Client: The target is a probable inosine/xanthosine triphosphatase from Chloroflexota: MEILTVAVGTLNPVKIAATREVIHFYWPRARVEGVDVPSGVSPQPWGVEEMLRGARHRAERARALLDADLGVGMEGGVEDIPQAGGVFLSGWAAVVTRSGRVSFGSGGRVLLPPRLVERLRAGEELGPAMDVLSGQVNTKHTVGSVGILTRGFVKRGSQFAVALAYALAPLLHPEWYGEMDDG

The starting nanobody is: EVQLQASGGGLVQAGGSLRLSCAASGSTSSIDLMAWYRQSPGKERELVAKSLDKGTYLADSVKGRFTISNDAAKNTVDLQMNSLKPEDTAVYYCNAINFEDTWSRASEKKVWGQGTQVTVSS

The predicted pose of the binder on its target:
């Protein structure tokens, strides 16, 4: 499968850069372009299904708008995993091919502090709530929540890059997955 | 259901301008994307422009000369065509797309309008 054009369903430069890094590893000549498309979900997704819906919605609309070979969507949110100690921050990527195949991947999860979770349940968004908790300003534009929580080990764009690479696995190994039909 | 009506075509001299309009009626809340295509005699239909919410796309052959805009209050999408060339002569069609969601498949339900003739004389 040859990928020459990739549409990313966001104008967020961190997500576009992460997409370009991953895509150029596999298809060095592909053009990667971000576009503003709606997510179809809340600004603060809660639960895996809402994150998957947002990511897929962005990927599908971006691909269709730019008539690209591949659409990419990325959606962050939180999910309650009480067996693992509470509410986790996670991120999901979706890819949509020209033939209409959809695939997902996630870059992992980090447990959130309970005081942060209380603010989210009260309706606050993650960025502002993290600023209050950490005493820092504009963290959503610099280190992001994963950077703060890991004391800088996990870069903001890294989880999106991993999520996308995982979402691409079925396209990279069509003979192993047996379900990939590009055309 | 959605119905599309294209208008604004006509005869124009090379270098001139025309504005096409596509008006949607019926179940317009189901429309996700609207686009313009064109078909020249003896050729296959080709994409000219797309509009989705605030996002736009223009084919390379018309960049810098055409613009696409929408008016959600009027349920219209317009194609402003400037610096027209004889090779822009075609029947112009608008279409609308509704995305049908499943977890493993993405598909598009398309509706086409009737075409409007654009003729550019040299």
């Amino acid at each position: 499968m040859e990928i020459l054009t990739v549409a990313v369903g966001t104008l967020n430069p961190v997500k576009i850069a992460a997409t370009r890094e991953v895509i150029h590893f596999y298809w060095p000549r592909a053009r990667v372009e971000g576009v503003d498309v709606p997510s179809g979900v809340s600004p603060q997704p809660w639960g895996v299904e809402e994150m998957l819906r947002g990511a897929r919605h962005r990927a599908e609309r971006a691909r269709a708008l730019l008539d690209a070979d591949l659409g990419v969507g990325m959606e962050g949110g939180v999910e309650d995993i009480p067996q693992a100690g509470g509410v986790f921050l996670s991120g999901w990527a979706a890819v949509v091919t020209r033939s209409g195949r959809v695939s997902f991947g996630s870059g992992g999860r980090v447990l959130l502090p309970p005081r942060l979770v209380e603010r989210l349940r009260a309706g606050e968004e993650l960025g502002p709530a993290m600023d209050v908790l950490s005493g820092q300003v504009n963290t959503k534009h610099t280190v992001g929540s994963v950077g703060i929580l890991t004391r800088g080990f996990v870069k903001r764009g890294s989880q999106f890059a991993v999520a996308l690479a995982y979402a691409l696995a079925p396209l990279l190994h069509p003979e192993w997955y047996g379900e990939m039909d590009d055309g | 259901e959605v119905q599309l009506q294209a208008s604004g075509g006509g005869l124009v001299q090379a270098g001139g301008s025309l504005r096409l309009s596509c008006a949607a009626s019926g179940s317009t809340s189901s429309i996700d994307l609207m686009a313009w295509y064109r078909q020249s005699p003896g050729k296959e239909r080709e994409l000219v422009a797309k509009s989705l919410d605030k996002g736009t796309y223009l084919a390379d052959s018309v960049k810098g000369r055409f613009t696409i805009s929408n008016d959600a209050a009027k349920n219209t999408v317009d194609l402003q065509m400037n610096s027209l060339k004889p090779e822009d002569t075609a029947v112009y069609y608008c279409n609308a797309i509704n995305f049908e969601d499943t977890w493993s498949r993405a598909s598009e339900k398309k509706v086409w309008g009737q075409g409007t003739q654009v003729t550019v004389s040299s």

Consultant: Nothing here is measured in a lab; structures and outcomes alike are computed predictions.

Client: What does T56M+R105T+E108Q do?

Consultant: It ranks far worse. In the starting CDR3, Glu108 forms a salt bridge with target Arg63, while Arg105 hydrogen-bonds to target Arg56 and Ser99 and lies against target Gly100 and Arg101. Binder Thr56 only grazes the target. Losing the salt bridge or the arginine's reach could matter, but the variant cannot be placed reliably enough to tell.

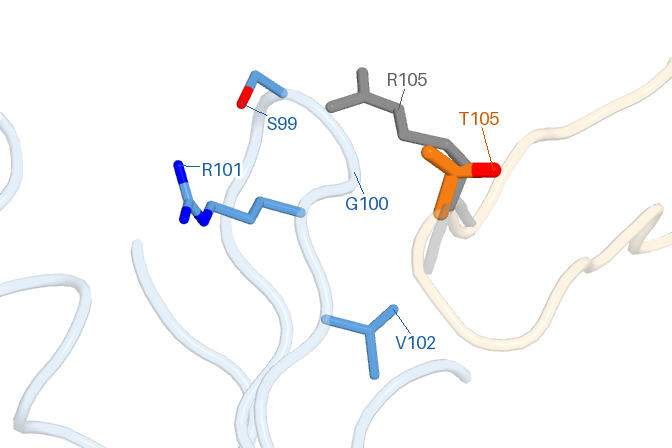
R105T, with the old side chain in gray, the new in orange, and target Ser99, Gly100, Arg101 and Val102 in blue. Throughout, dashed lines are the polar contacts of just the one model drawn; the discussion ignores those that don't recur across predictions.

Client: And S51R+Y57R+A106T?

Consultant: This ranks better and becomes the working design. Binder Thr106 keeps alanine's backbone bond to target Gly100 and its contact with Glu60, and also reaches target Arg56, Val96 and Val102. In CDR2, Arg57 gives up tyrosine's contact with target Leu65 but bonds to the backbone of neighboring Leu66; binder position 51 stays marginal. Threonine may fill spare room, though no mutation can be credited alone.

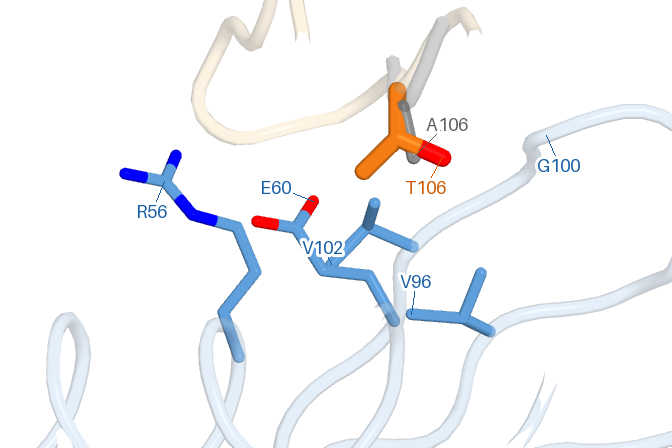
A106T beside target Arg56, Glu60, Val96, Gly100 and Val102.

Client: What about R51K+R105Q?

Consultant: It ranks about the same and is not kept. Binder Lys51 brushes target Leu65 as arginine does. Binder Gln105 preserves the hydrogen bond to the target's Ser99 backbone and adds one to Gly100, suggesting that a long, neutral donor can stand in for arginine.

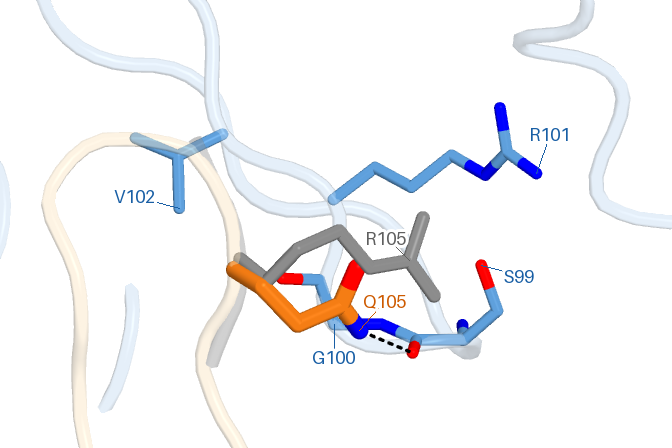
R105Q beside target Ser99, Gly100, Arg101 and Val102.

Client: How does G55Y+F99Y+W103F fare?

Consultant: It is predicted to impair binding severely. In the working design, Phe99 rests on target helix residues Glu60, Arg61 and Ala64, Trp103 covers a target patch including Arg53 and Phe104, and Gly55 skims target Asp36 and Leu65. The added hydroxyl at binder position 99 or the ring at 55 might crowd the interface, but there is no trustworthy complex to show it.

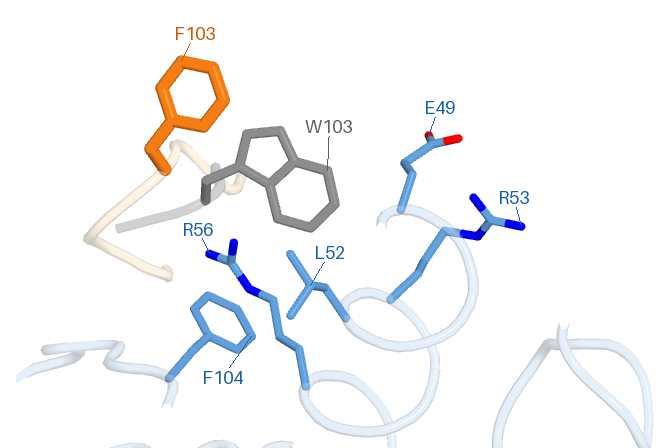
W103F with target Glu49, Leu52, Arg53, Arg56 and Phe104.

Client: What happens with R51I+D101R?

Consultant: Predicted binding improves, and both mutations carry forward. Binder Asp101 pairs with target Arg56 but sits near the similarly charged Glu60. Arginine reverses this, forming a salt bridge with target Glu60 while approaching the positive Arg56 and Arg61. That trade may be favorable, but it is not isolated: binder Ile51 has no lasting target contact, and binder Trp103 shifts from the target helix to Met180.

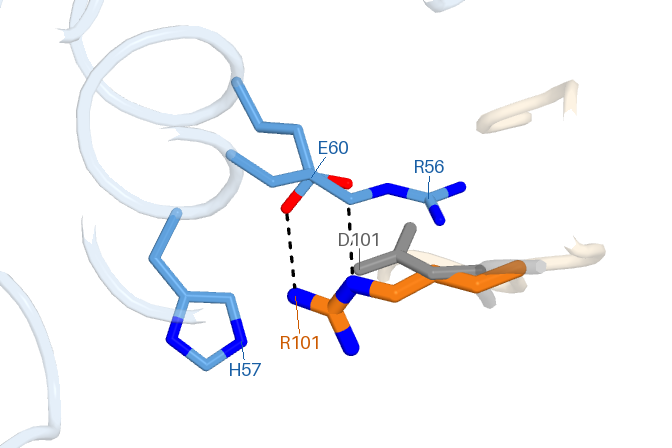
D101R beside target Arg56, His57 and Glu60.

Client: And D32S+F99V+S104Y?

Consultant: That variant ranks much worse. Ser32 in CDR1 loses aspartate's salt bridge to target Arg61, and binder Val99 no longer holds the helix. Binder Tyr104 retains serine's backbone pairing with target Val102 and leans on target Met180 and Asp181, apparently too little to offset the losses around Arg61.

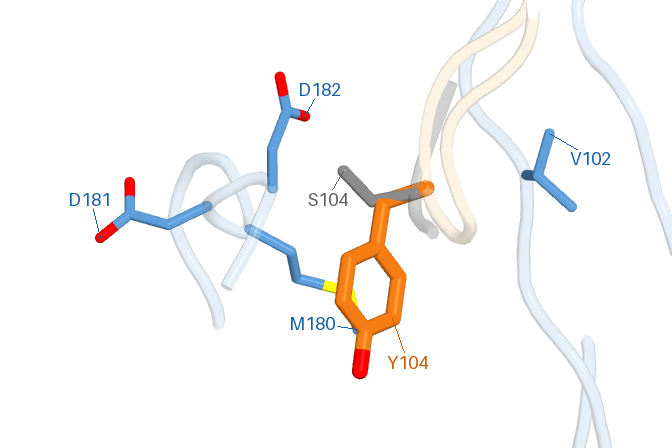
S104Y with target Val102, Met180, Asp181 and Asp182.

Client: What does T56V+R105D give?

Consultant: A large drop in rank. Binder Val56, like threonine, hardly meets target Leu65. Binder Asp105 keeps its backbone bond to target Arg56 but loses arginine's contacts with target Ser99, Gly100 and Asp181. This looks the likelier cause, since aspartate is short and brings negative charge toward the target's acidic tail.

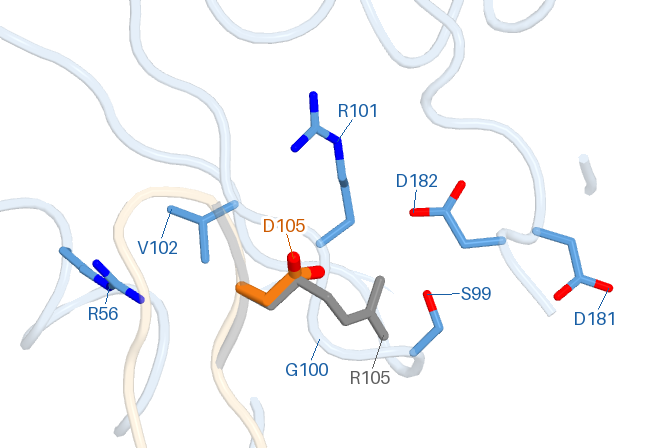
R105D with target Arg56, Ser99, Gly100, Asp181 and Asp182.

Client: How about T102W+T106R?

Consultant: It ranks far worse, with no dependable bound arrangement. In the working design, the Thr102 backbone bonds to target Arg56, and Thr106 bonds to target Arg56, Glu60 and Gly100. Much larger side chains plausibly cannot fit where CDR3 runs so close to the target.

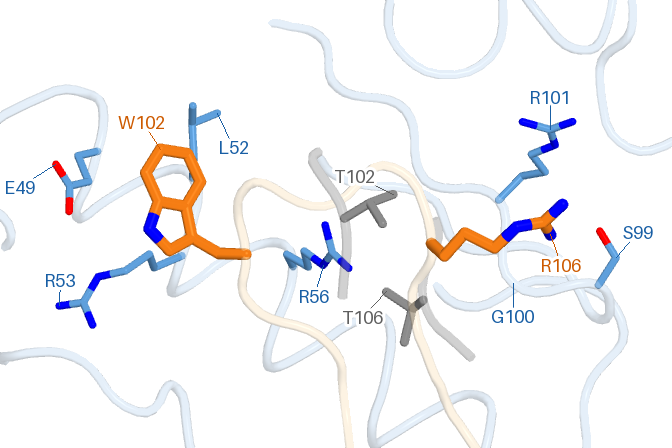
T102W+T106R with target Glu49, Leu52, Arg53, Arg56, Ser99 and Gly100.

Client: And G55V+R101L?

Consultant: This is predicted to impair binding greatly. Binder Leu101 still lies against target Arg56 and Glu60 but cannot form the salt bridge, and binder Arg105 and Thr106 lose their hydrogen bonds to Arg56. Binder Val55 gains contact with target Leu65. The lost polar bonds may be responsible, although valine could also strain a loop shaped around glycine.

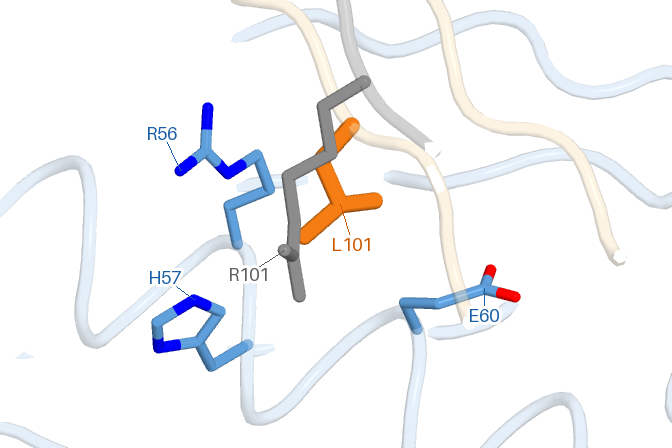
R101L beside target Arg56, His57 and Glu60.

Client: What comes of F99I+R105Y+K110H?

Consultant: It ranks far below the working design. Binder Ile99 touches target Glu60 and Arg61 but misses Ala64. Binder Tyr105 keeps arginine's hydrogen bonds while losing target Asp181, and binder position 110 has no stable contact either way. Poorer coverage of the helix may contribute, though these modest changes do not fully explain so large a fall.

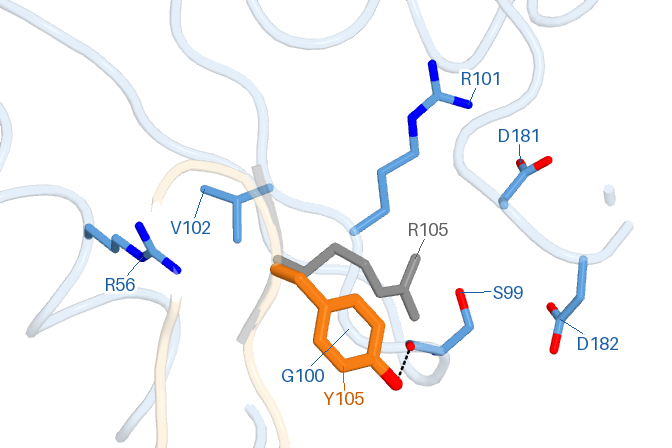
R105Y with target Arg56, Ser99, Gly100, Asp181 and Asp182.

Client: What about D32W+S104I+T106Q?

Consultant: It ranks much worse, and its placement is uncertain. Binder Trp32 cannot reproduce aspartate's salt bridge with target Arg61. Binder Ser104 and Thr106 normally pair backbone to backbone with target Val102 and Gly100, and bulkier side chains might disturb that alignment.

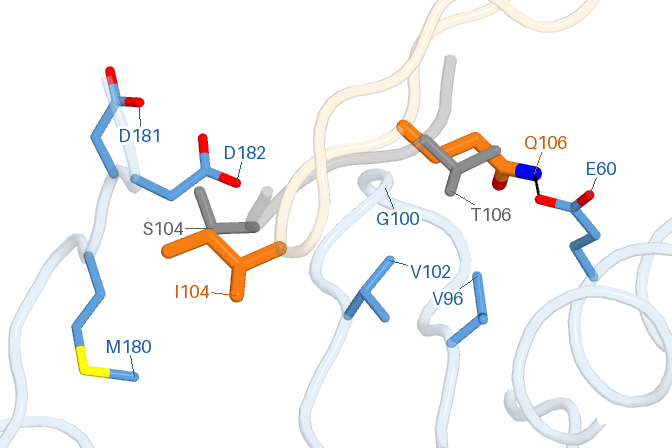
S104I+T106Q with target Glu60, Val96, Gly100, Val102 and Met180.

Client: And L33V+F99D?

Consultant: Predicted binding suffers badly, and no convincing complex emerges. In the working design, Leu33 and Phe99 both rest on target Ala64. Valine is shorter than leucine, and aspartate would put a negative charge near target Glu60 in place of a nonpolar ring, so either could undermine this patch.

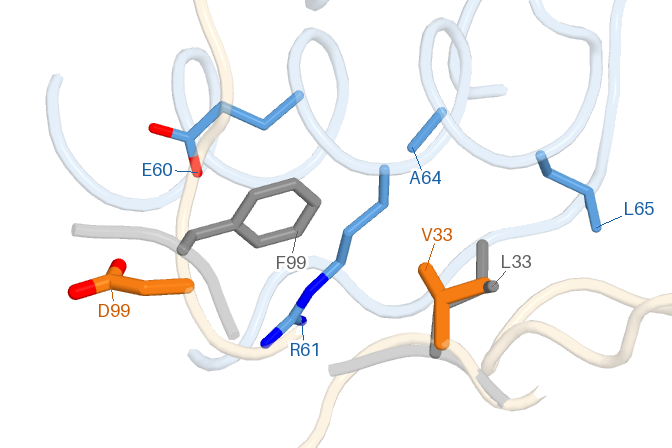
L33V+F99D laid onto the working design's pose, with target Glu60, Arg61, Ala64 and Leu65.

Client: How does R57L+S104K+T106Y do?

Consultant: Far worse in rank, without a reliable structure to inspect. Binder Arg57 by now forms a salt bridge with target Glu33, which leucine cannot supply. Tyrosine may be too large for binder Thr106's place beside target Glu60, and binder Lys104 alters a residue that bonds to the backbones of target Val102 and Met180.

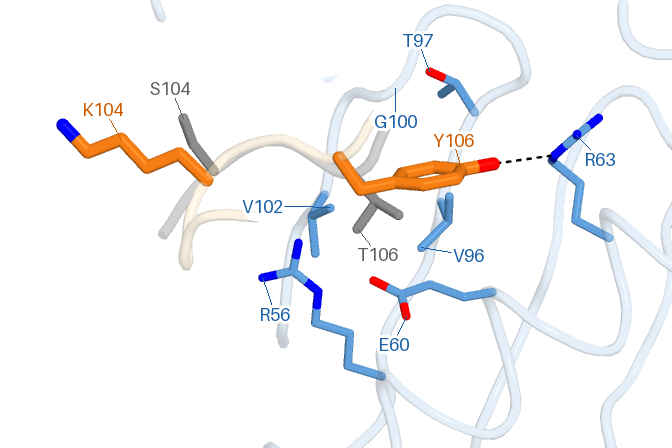
S104K+T106Y with target Arg56, Glu60, Arg63, Val96, Gly100 and Val102.

Client: What does F99E+S104T do?

Consultant: It is predicted to impair binding sharply. Binder Glu99 would replace the ring lying on target Glu60 with a like charge, while Thr104 adds a branch beside the backbone pairing with target Val102. Repulsion is a reasonable suspicion, but the variant's contacts cannot be modelled with confidence.

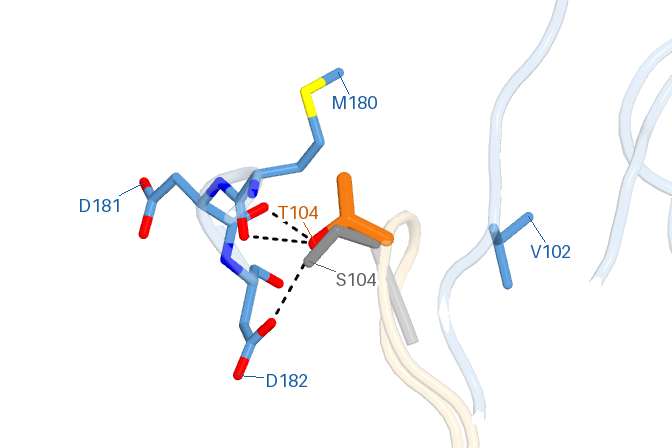
S104T with target Val102, Met180, Asp181 and Asp182.

Client: And F99L+S104Y?

Consultant: It ranks worse, though less drastically than the other variants replacing binder Phe99. Leucine still reaches target Glu60, Arg61 and Ala64, which may soften the loss. Binder Tyr104 keeps the pairing with target Val102 but exchanges serine's hydrogen bond to target Met180 for simple contact, and binder Trp103 loses Met180. Either mutation could carry the cost.

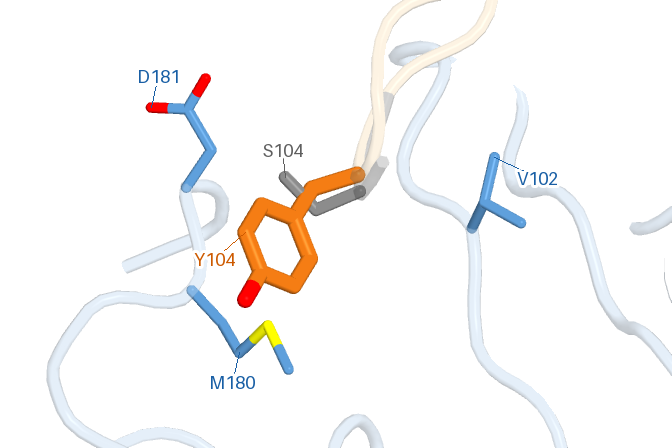
S104Y beside target Val102, Met180 and Asp181.

Client: What about G55S+W103P?

Consultant: It ranks better, and both mutations are kept. Binder Ser55 hydrogen-bonds to the backbone of target Asp36, which glycine only skims, and binder Leu33 gains target Leu65. Binder Pro103 gives up tryptophan's contact with target Met180 and just grazes target Arg56 and Phe104, so the large ring appears dispensable. The gain could come from the new bond, from proline stiffening CDR3, or both.

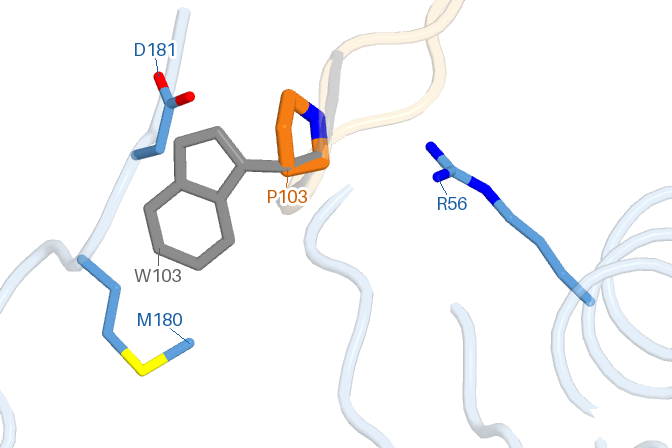
W103P with target Arg56, Met180 and Asp181.

Client: Which design is best overall?

Consultant: The one carrying S51I+G55S+Y57R+D101R+W103P+A106T, which ranks far better than the start and has a confidently predicted interface: EVQLQASGGGLVQAGGSLRLSCAASGSTSSIDLMAWYRQSPGKERELVAKILDKSTRLADSVKGRFTISNDAAKNTVDLQMNSLKPEDTAVYYCNAINFERTPSRTSEKKVWGQGTQVTVSS

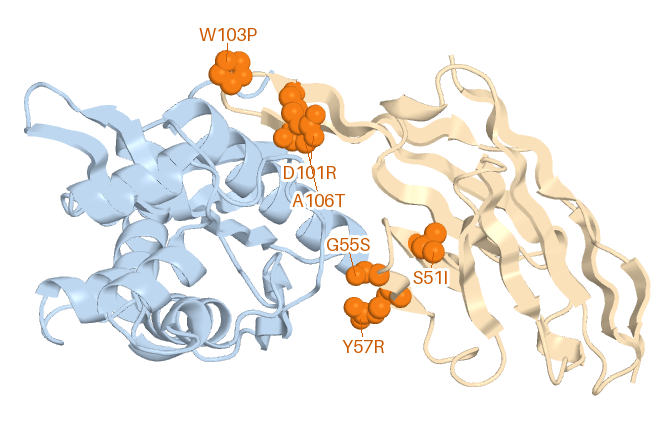
The whole final complex, with the target in pale blue, the binder in pale orange and side chains that differ from the start as orange spheres.

Client: So what does this target want from a binder?

Consultant: The predictions favor nonpolar cover over its helix, edged with matching charges. Binder Phe99 lies on target Glu60, Arg61 and Ala64, supported by binder Leu33, Lys50 and Leu52. Binder Asp32, Arg57, Arg101 and Glu108 pair with target Arg61, Glu33, Glu60 and Arg63, respectively.

They also favor small polar side chains where the binder meets target backbone: Ser55 at target Asp36, Ser104 at target Val102 and Thr106 at target Gly100. Binder position 105 suits a long hydrogen-bond donor such as arginine or glutamine, and 103 accepts proline.

They disfavor replacing binder Phe99, especially with something small or acidic, removing the salt bridges, shortening position 105, or adding bulk at 102, 104 or 106. Because every variant combines mutations, each of these single-position preferences remains an inference.